# Designing a minibinder for an Alteromonadales excisionase

The site on this Alteromonadales excisionase mixes exposed hydrophobic side chains with charged ones, many of them basic. A binder must cover the nonpolar surface while accommodating charges that are costly to remove from water. All structures and binding outcomes here are computed, and none is measured.

Target sequence: MKNTPFKADSRLIQLGWVHPRVIEALKGLTSDQLSTRRKSGKFVEGKHWMKDPMGTVMWNFENLDAWIEGVE

Starting minibinder, 91 residues: SVEDTIRELARIVREIYRDAGAREHSDEDVYNYAARIIETALIFFGLPNIEKEVLLALEDTAEDDPNLSRAFKRKRDELRRFLRRVRRENQ

The predicted pose of the binder on its target:
Amino acid sequence: MKNTPFKADSRLIQLGWVHPRVIEALKGLTSDQLSTRRKSGKFVEGKHWMKDPMGTVMWNFENLDAWIEGVE
Amino acid sequence: SVEDTIRELARIVREIYRDAGAREHSDEDVYNYAARIIETALIFFGLPNIEKEVLLALEDTAEDDPNLSRAFKRKRDELRRFLRRVRRENQ
């Protein structure tokens, strides 16, 4: 019986440090825009982004909002 | 199942990292990385886009690491076949 649908549980979405594809989906900043600004220093390590153990650049959801709004 | 898909991506990811000469990562770290990629793809982009989104996520991690980038490229065809099978079987 194939009674398990092939869907992720939407309640697993926790805001905080999120994958760059989540940032593109929810804020419209593309992965290229994120990368360029990280490498140029416009985004600050430890504040806007950090790396996880696998080397993934993870992004701070709230601090990117502050940057977009011009507060930082 | 989604769990089976996550575990298969995790296996391929470990092969990529080993091929690139990266240090050994714990099973938990590799699983969480694969899970995040699959779940993000499904939640935000949908099953029809799973191949595109998984490949983009892997490319993003490899962007700054030439050894990972080359290892990813060597596995790209296997990843595409795997992800196309996942899409086909779960439509």
């Amino acid at each position: 019986m194939k009674n398990t649908p092939f869907k992720a549980d939407s309640r697993l979405i926790q805001l905080g440090w999120v994958h760059p594809r989540v940032i593109e989906a929810l804020k419209g900043l593309t992965s290229d825009q994120l990368s360029t600004r990280r490498k140029s220093g416009k985004f600050v390590e430890g504040k806007h982004w950090m790396k996880d153990p696998m080397g993934t650049v993870m992004w701070n959801f709230e601090n990117l909002d502050a940057w977009i709004e011009g507060v930082e | 199942s989604v769990e089976d898909t996550i575990r298969e991506l995790a296996r391929i990811v470990r092969e990529i990292y080993r091929d690139a000469g990266a240090r050994e990562h714990s099973d938990e770290d590799v699983y969480n990385y694969a899970a995040r990629i699959i779940e993000t793809a499904l939640i935000f982009f949908g099953l029809p886009n799973i191949e595109k989104e998984v490949l983009l996520a892997l490319e993003d991690t490899a962007e700054d690491d030439p050894n990972l980038s080359r290892a990813f490229k060597r596995k790209r065809d296997e990843l595409r076949r795997f992800l196309r099978r996942v899409r086909r079987e779960n439509q």

Each step mutates the current lead, meaning the best binder so far, and is compared with it. Mutated positions always belong to the binder.

## Step 1: L42M and F44L

On binder helix 2, L42 touches target F6, while F44 lies against target I13, V22, A25 and L26. The pair is predicted to impair binding. M42 has no stable partner, and L44 reaches only target V22. Reduced hydrophobic coverage is the likely cost.

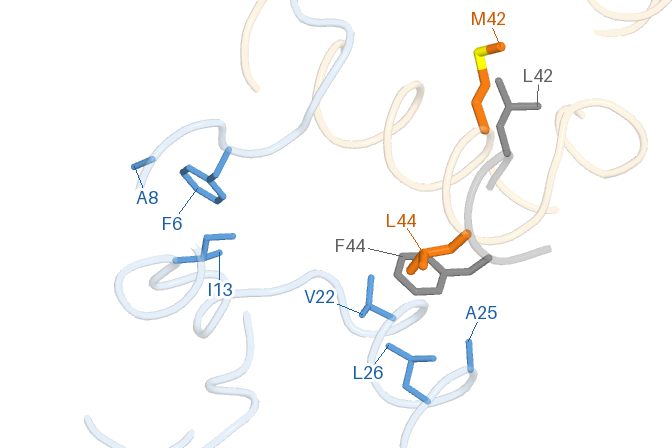
L42M and F44L near target F6, V22 and L26, with old side chains gray, new ones orange and target residues blue. These views use one predicted model apiece and draw its polar contacts as dashes; the text goes by what most predictions agree on, which may be fewer bonds.

## Step 2: E53I and R70E

E53 on helix 3 forms a salt bridge with target R21; R70 on helix 4 has no regular target contact. This variant underperforms in silico. Neither new residue engages the target. The lost salt bridge is a plausible cause, although R70E could act indirectly.

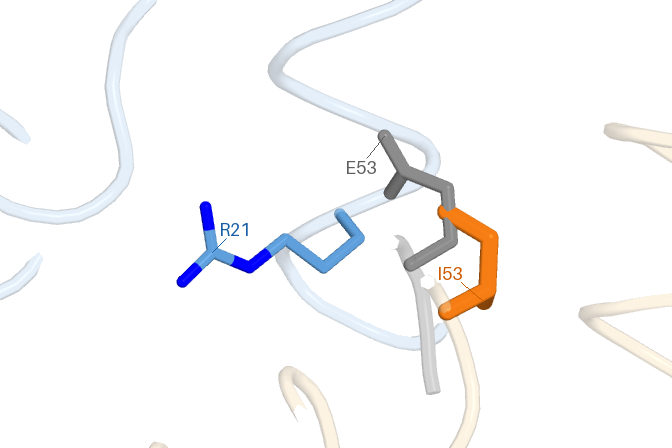
E53I beside target R21.

## Step 3: H25L and F44I

Loop residue H25 hydrogen-bonds to the backbone of target P53 and touches target M54, while F44 covers the hydrophobic patch around target V22. The variant comes out behind in the prediction. L25 keeps the methionine contact but loses the hydrogen bond, and I44 only grazes target A25 and L26. Either loss could contribute.

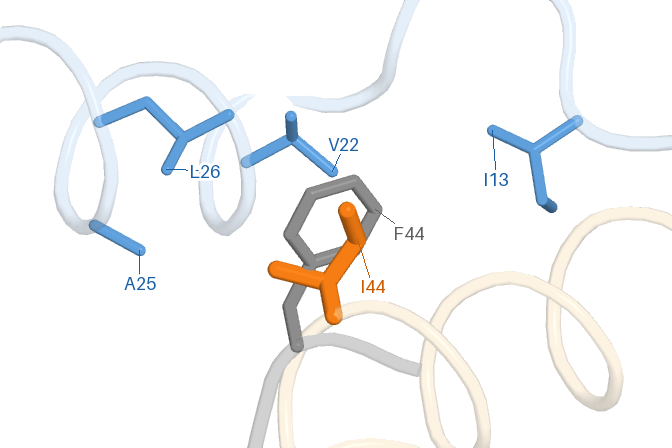
F44I with target I13, V22, A25 and L26.

## Step 4: F44Y and E53G

These mutations add a hydroxyl to the ring on the hydrophobic patch and remove the carboxylate paired with target R21. Together they are predicted to impair binding. No reliable bound arrangement emerges, so contacts cannot explain the result. Glycine may loosen helix 3 as well as forfeiting the salt bridge.

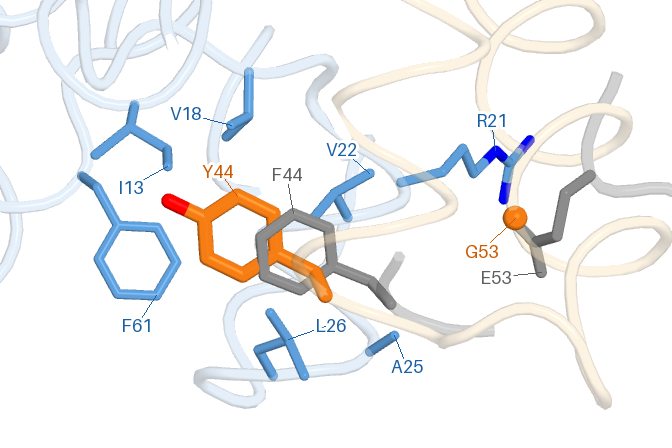
F44Y and E53G among target residues including R21, V22 and L26.

## Step 5: F45A and N90K

F45 on helix 2 rests against target R21 and A25, and N90 on helix 4 touches target F6. The double mutant underperforms in silico. Its placement on the target is uncertain; loss of the ring's packing surface is one possible reason.

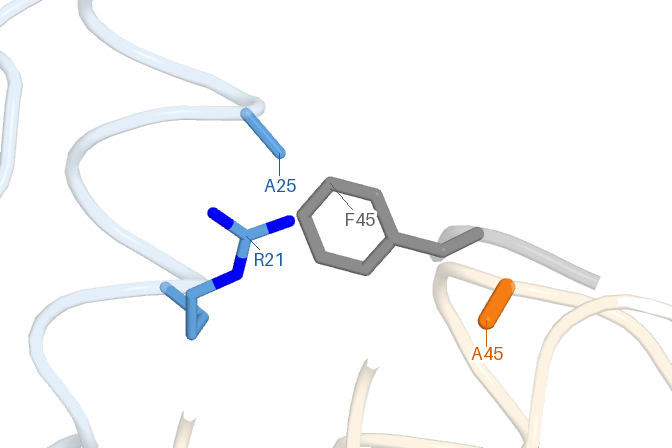
F45A next to target R21 and A25.

## Step 6: R36E and N67D

R36 on helix 2 touches target H19 and M58 and forms a salt bridge with target D52. N67 on helix 4 has no stable target partner. The variant comes out ahead in the prediction and becomes the current lead.

E36 retains only the histidine contact, and D67 gains none, so the contacts do not explain the gain. A more negative binder may suit this largely basic site, but neither mutation can be credited alone.

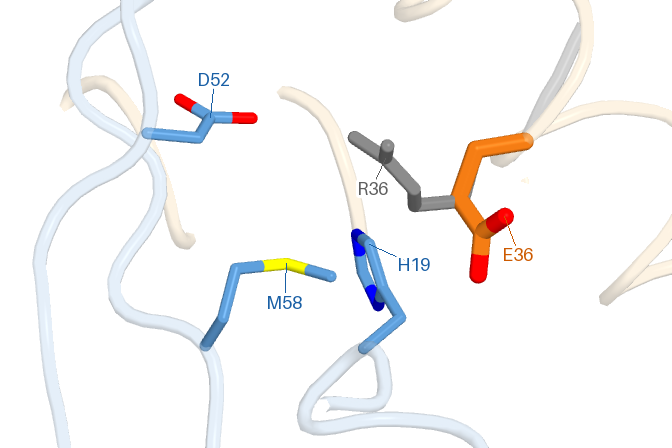
R36E with target H19, D52 and M58.

## Step 7: F45N

A small amide replaces the ring lying against target R21 and A25. The mutation is predicted to impair binding. N45 holds neither contact, and a new hydrogen bond from binder D60 to target S31 apparently fails to compensate. The position seems to need a broad packing surface.

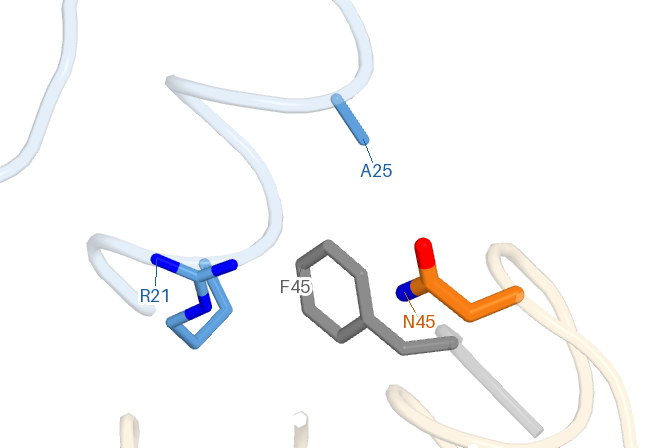
F45N beside target R21 and A25.

## Step 8: T40M and F45D

T40 on helix 2 contacts target R21 and V22, and F45 shares that arginine. This variant comes out far behind in the prediction. M40 touches target H19 and R21 but leaves V22, while D45 merely brushes the arginine. An opposite charge seems a poor substitute for ring packing, though methionine may share the blame.

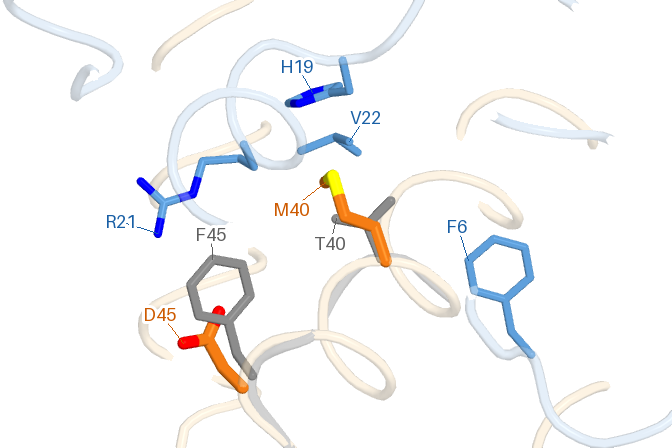
T40M and F45D near target H19, R21 and V22, with the earlier binder superposed on the new pose.

## Step 9: T40I

The threonine against target R21 and V22 becomes isoleucine. This is predicted to improve binding, and the mutation joins the current lead. I40 sits against target H19 and V22, while binder D60 and T61 pick up target P20 and T56, respectively. Isoleucine keeps threonine's β-branching but trades the hydroxyl for hydrocarbon, which probably suits the neighboring valine.

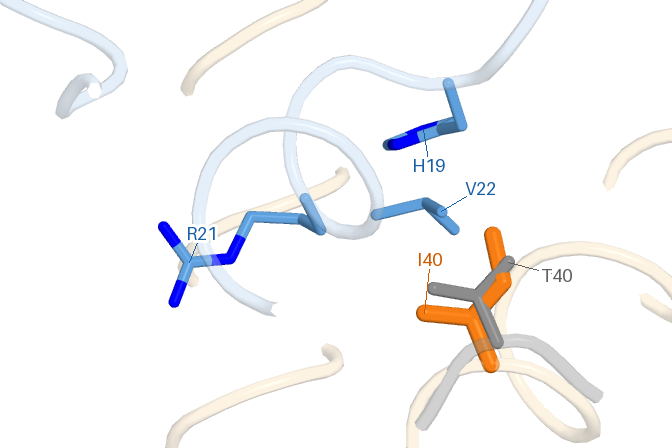
T40I with target H19, R21 and V22.

## Step 10: E36R and E53I

E36 touches target H19 and lies near the like-charged target D52; E53 pairs with target R21. The variant underperforms badly in silico. R36 recovers its salt bridge to target D52, but both I53 and binder F45 lack contact with target R21. Those losses, perhaps with the added positive charge, appear to outweigh the restored bridge.

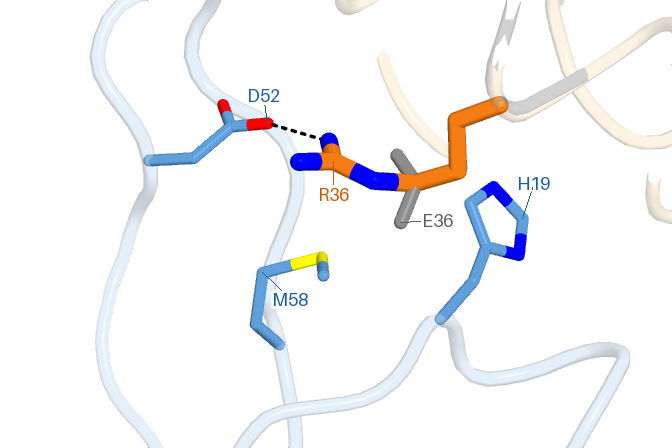
E36R near target H19, D52 and M58, with the earlier binder superposed on the new pose.

## Step 11: E36R and F44Y

The same reversal beside target H19 now accompanies a change to F44, which in the current lead covers target V22, A25 and L26. The pair is predicted to impair binding. R36 again bridges to target D52, and Y44 keeps the ring's partners, so the contacts offer no clear cause. A hydroxyl in nonpolar surroundings or the charge reversal may be responsible.

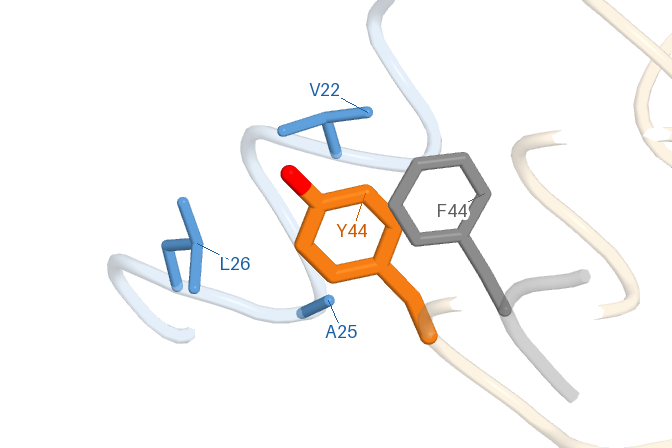
F44Y against target V22, A25 and L26.

## Step 12: E53Y and E63Y

On helix 3, E53 pairs with target R21, while E63 hydrogen-bonds to target S35 and pairs with target K39. The variant comes out far behind in the prediction. Y53 finds no lasting partner, Y63 simply leans on the serine, and binder D64 loses its bridge to target K51. Weaker charge pairing is the likely reason, despite a new bridge from binder D60 to target R21.

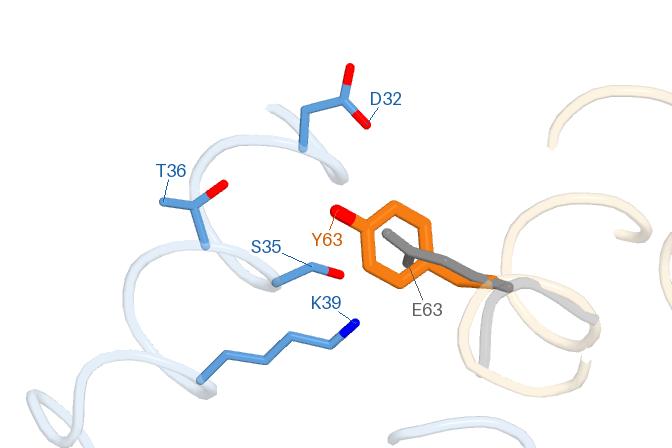
E63Y near target D32, S35, T36 and K39.

## Step 13: Y33M and D65N

Y33 on helix 2 touches M54 in a target loop; D65, in a binder loop, has no consistent target contact. This variant outperforms the current lead in silico, and both mutations carry forward.

M33 still meets target M54, N65 stays unengaged, and a few contacts with the target loop disappear, so the contacts do not account for the gain. Flexible methionine might fit the loop better, but its effect cannot be separated from that of D65N.

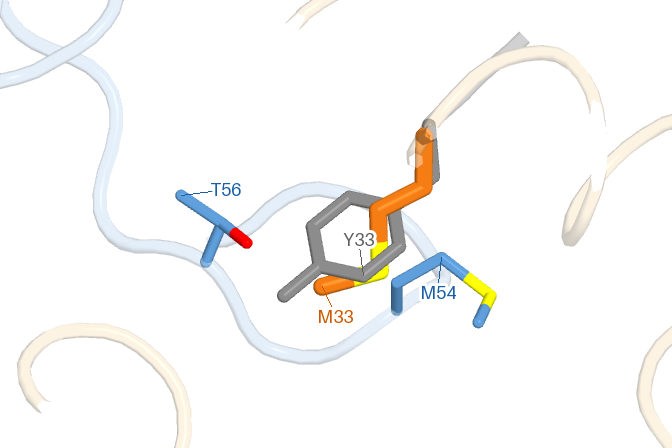
Y33M beside target M54 and T56.

## Step 14: E36G and E53I

The glutamates facing target H19 and R21 are both replaced. This is predicted to impair binding severely. The complex cannot be modelled with confidence, so new contacts are unknown. Lost negative charge and a glycine within helix 2 are both possible causes.

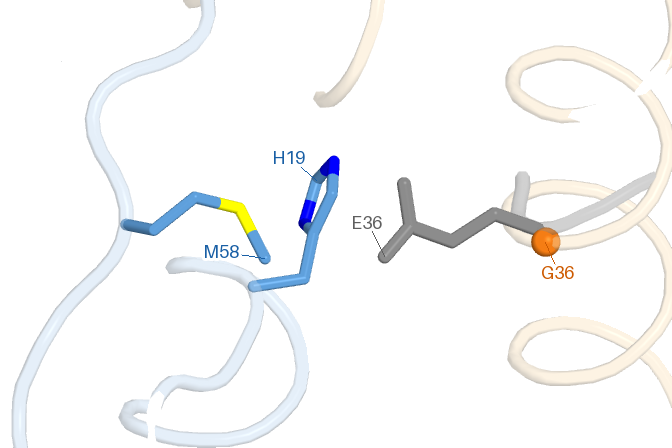
E36G near target H19 and M58, with the variant superposed on the earlier pose.

## Step 15: Y17W

Y17 on helix 1 touches target M54 and hydrogen-bonds to its backbone. The variant comes out about level in the prediction and is not adopted. W17 keeps the packing without the hydrogen bond, suggesting that the bond contributes little or that the larger ring offsets its loss.

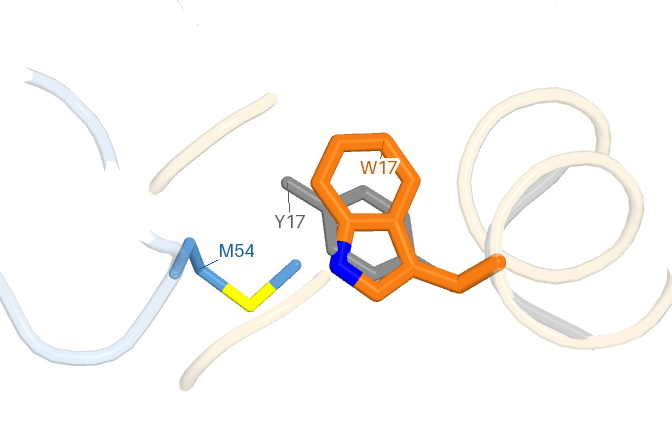
Y17W beside target M54, with the earlier binder superposed on the new pose.

## Step 16: F45Y

The ring against target R21 and A25 gains a hydroxyl. Predicted binding is essentially unchanged, and the current lead keeps phenylalanine. Y45 preserves the packing and adds hydrogen bonds to both residues' backbones and the arginine side chain. These may only repay the cost of removing water from the hydroxyl.

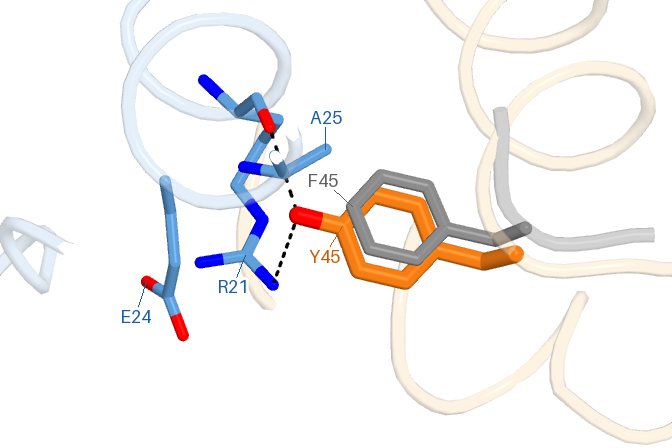
F45Y with target R21, E24 and A25.

## Step 17: F45A

The same ring on target R21 and A25 is cut back to a methyl group, this time with no accompanying mutation. The variant underperforms by a wide margin in silico. No dependable pose is found, but the contrast with tyrosine suggests that the ring's packing surface is what matters.

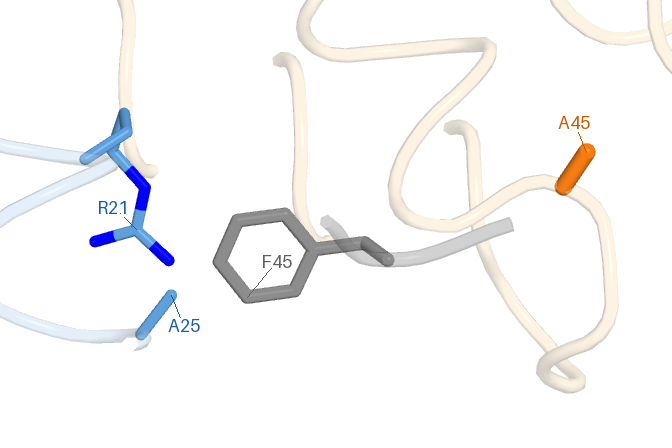
F45A near target R21 and A25, with the variant superposed on the earlier pose.

## Step 18: I40V and E53F

I40 touches target H19 and V22, and E53 bridges to target R21. The pair is predicted to impair binding greatly. The binder shifts: V40 reaches only the valine, and F53 meets the arginine without pairing its charge. Binder F44 also loses target A25, and binder D64 loses target K51. Reduced packing and lost salt bridges probably both contribute.

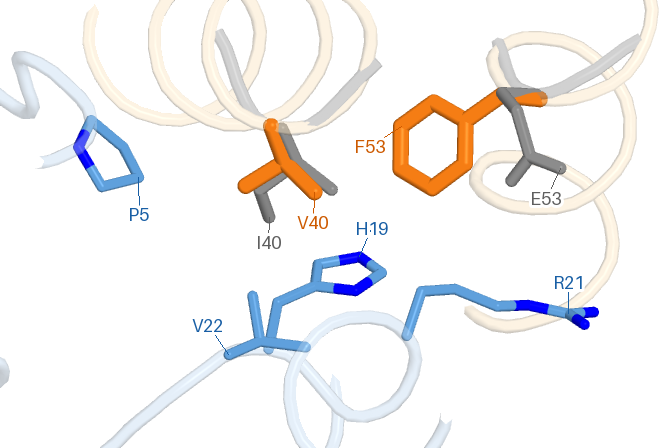
I40V and E53F near target H19, R21 and V22, with the earlier binder superposed on the new pose.

## The resulting design

The best design is the lead from step 13, carrying Y33M, R36E, T40I, D65N and N67D. It comes out far ahead of the start in the prediction, with a confidently modelled interface.

Final sequence: SVEDTIRELARIVREIYRDAGAREHSDEDVYNMAAEIIEIALIFFGLPNIEKEVLLALEDTAEDNPDLSRAFKRKRDELRRFLRRVRRENQ

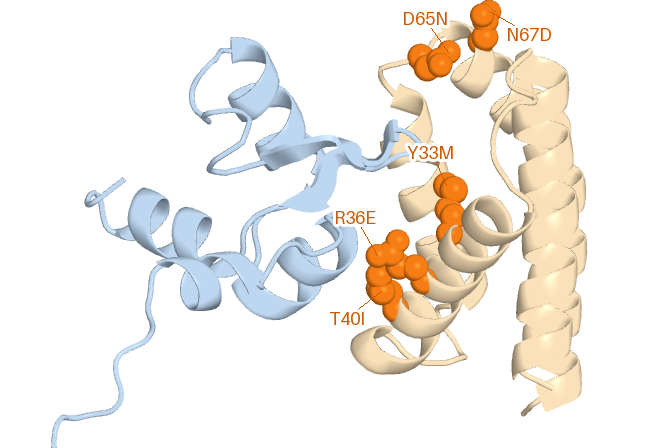
The final complex, with the target pale blue, the binder pale orange and side chains that differ from the start as orange spheres.

## What this target wants from a binder

The predictions favor a hydrophobic center on binder helix 2: isoleucine at 40 against target H19 and V22, phenylalanine at 44 over target V22, A25 and L26, and phenylalanine or tyrosine at 45 against target R21 and A25. Single mutations support the choices at 40 and 45, whereas 44 is tested only in pairs.

Around this center they favor acidic side chains, with binder E53 facing target R21, binder E63 facing target K39, and binder D64, never itself mutated, facing target R38, K39 and K51. Every variant lacking E53 falls behind, although each carries a second mutation. Glutamate at binder 36 appears preferable to arginine, again on paired evidence. Target M54 seems more tolerant, accepting tyrosine or tryptophan at binder 17 and methionine at binder 33.

The predictions argue against small residues at 45, whether polar or not, against replacing the phenylalanine at 44, and against giving up the helix 3 carboxylates that meet the target's basic side chains.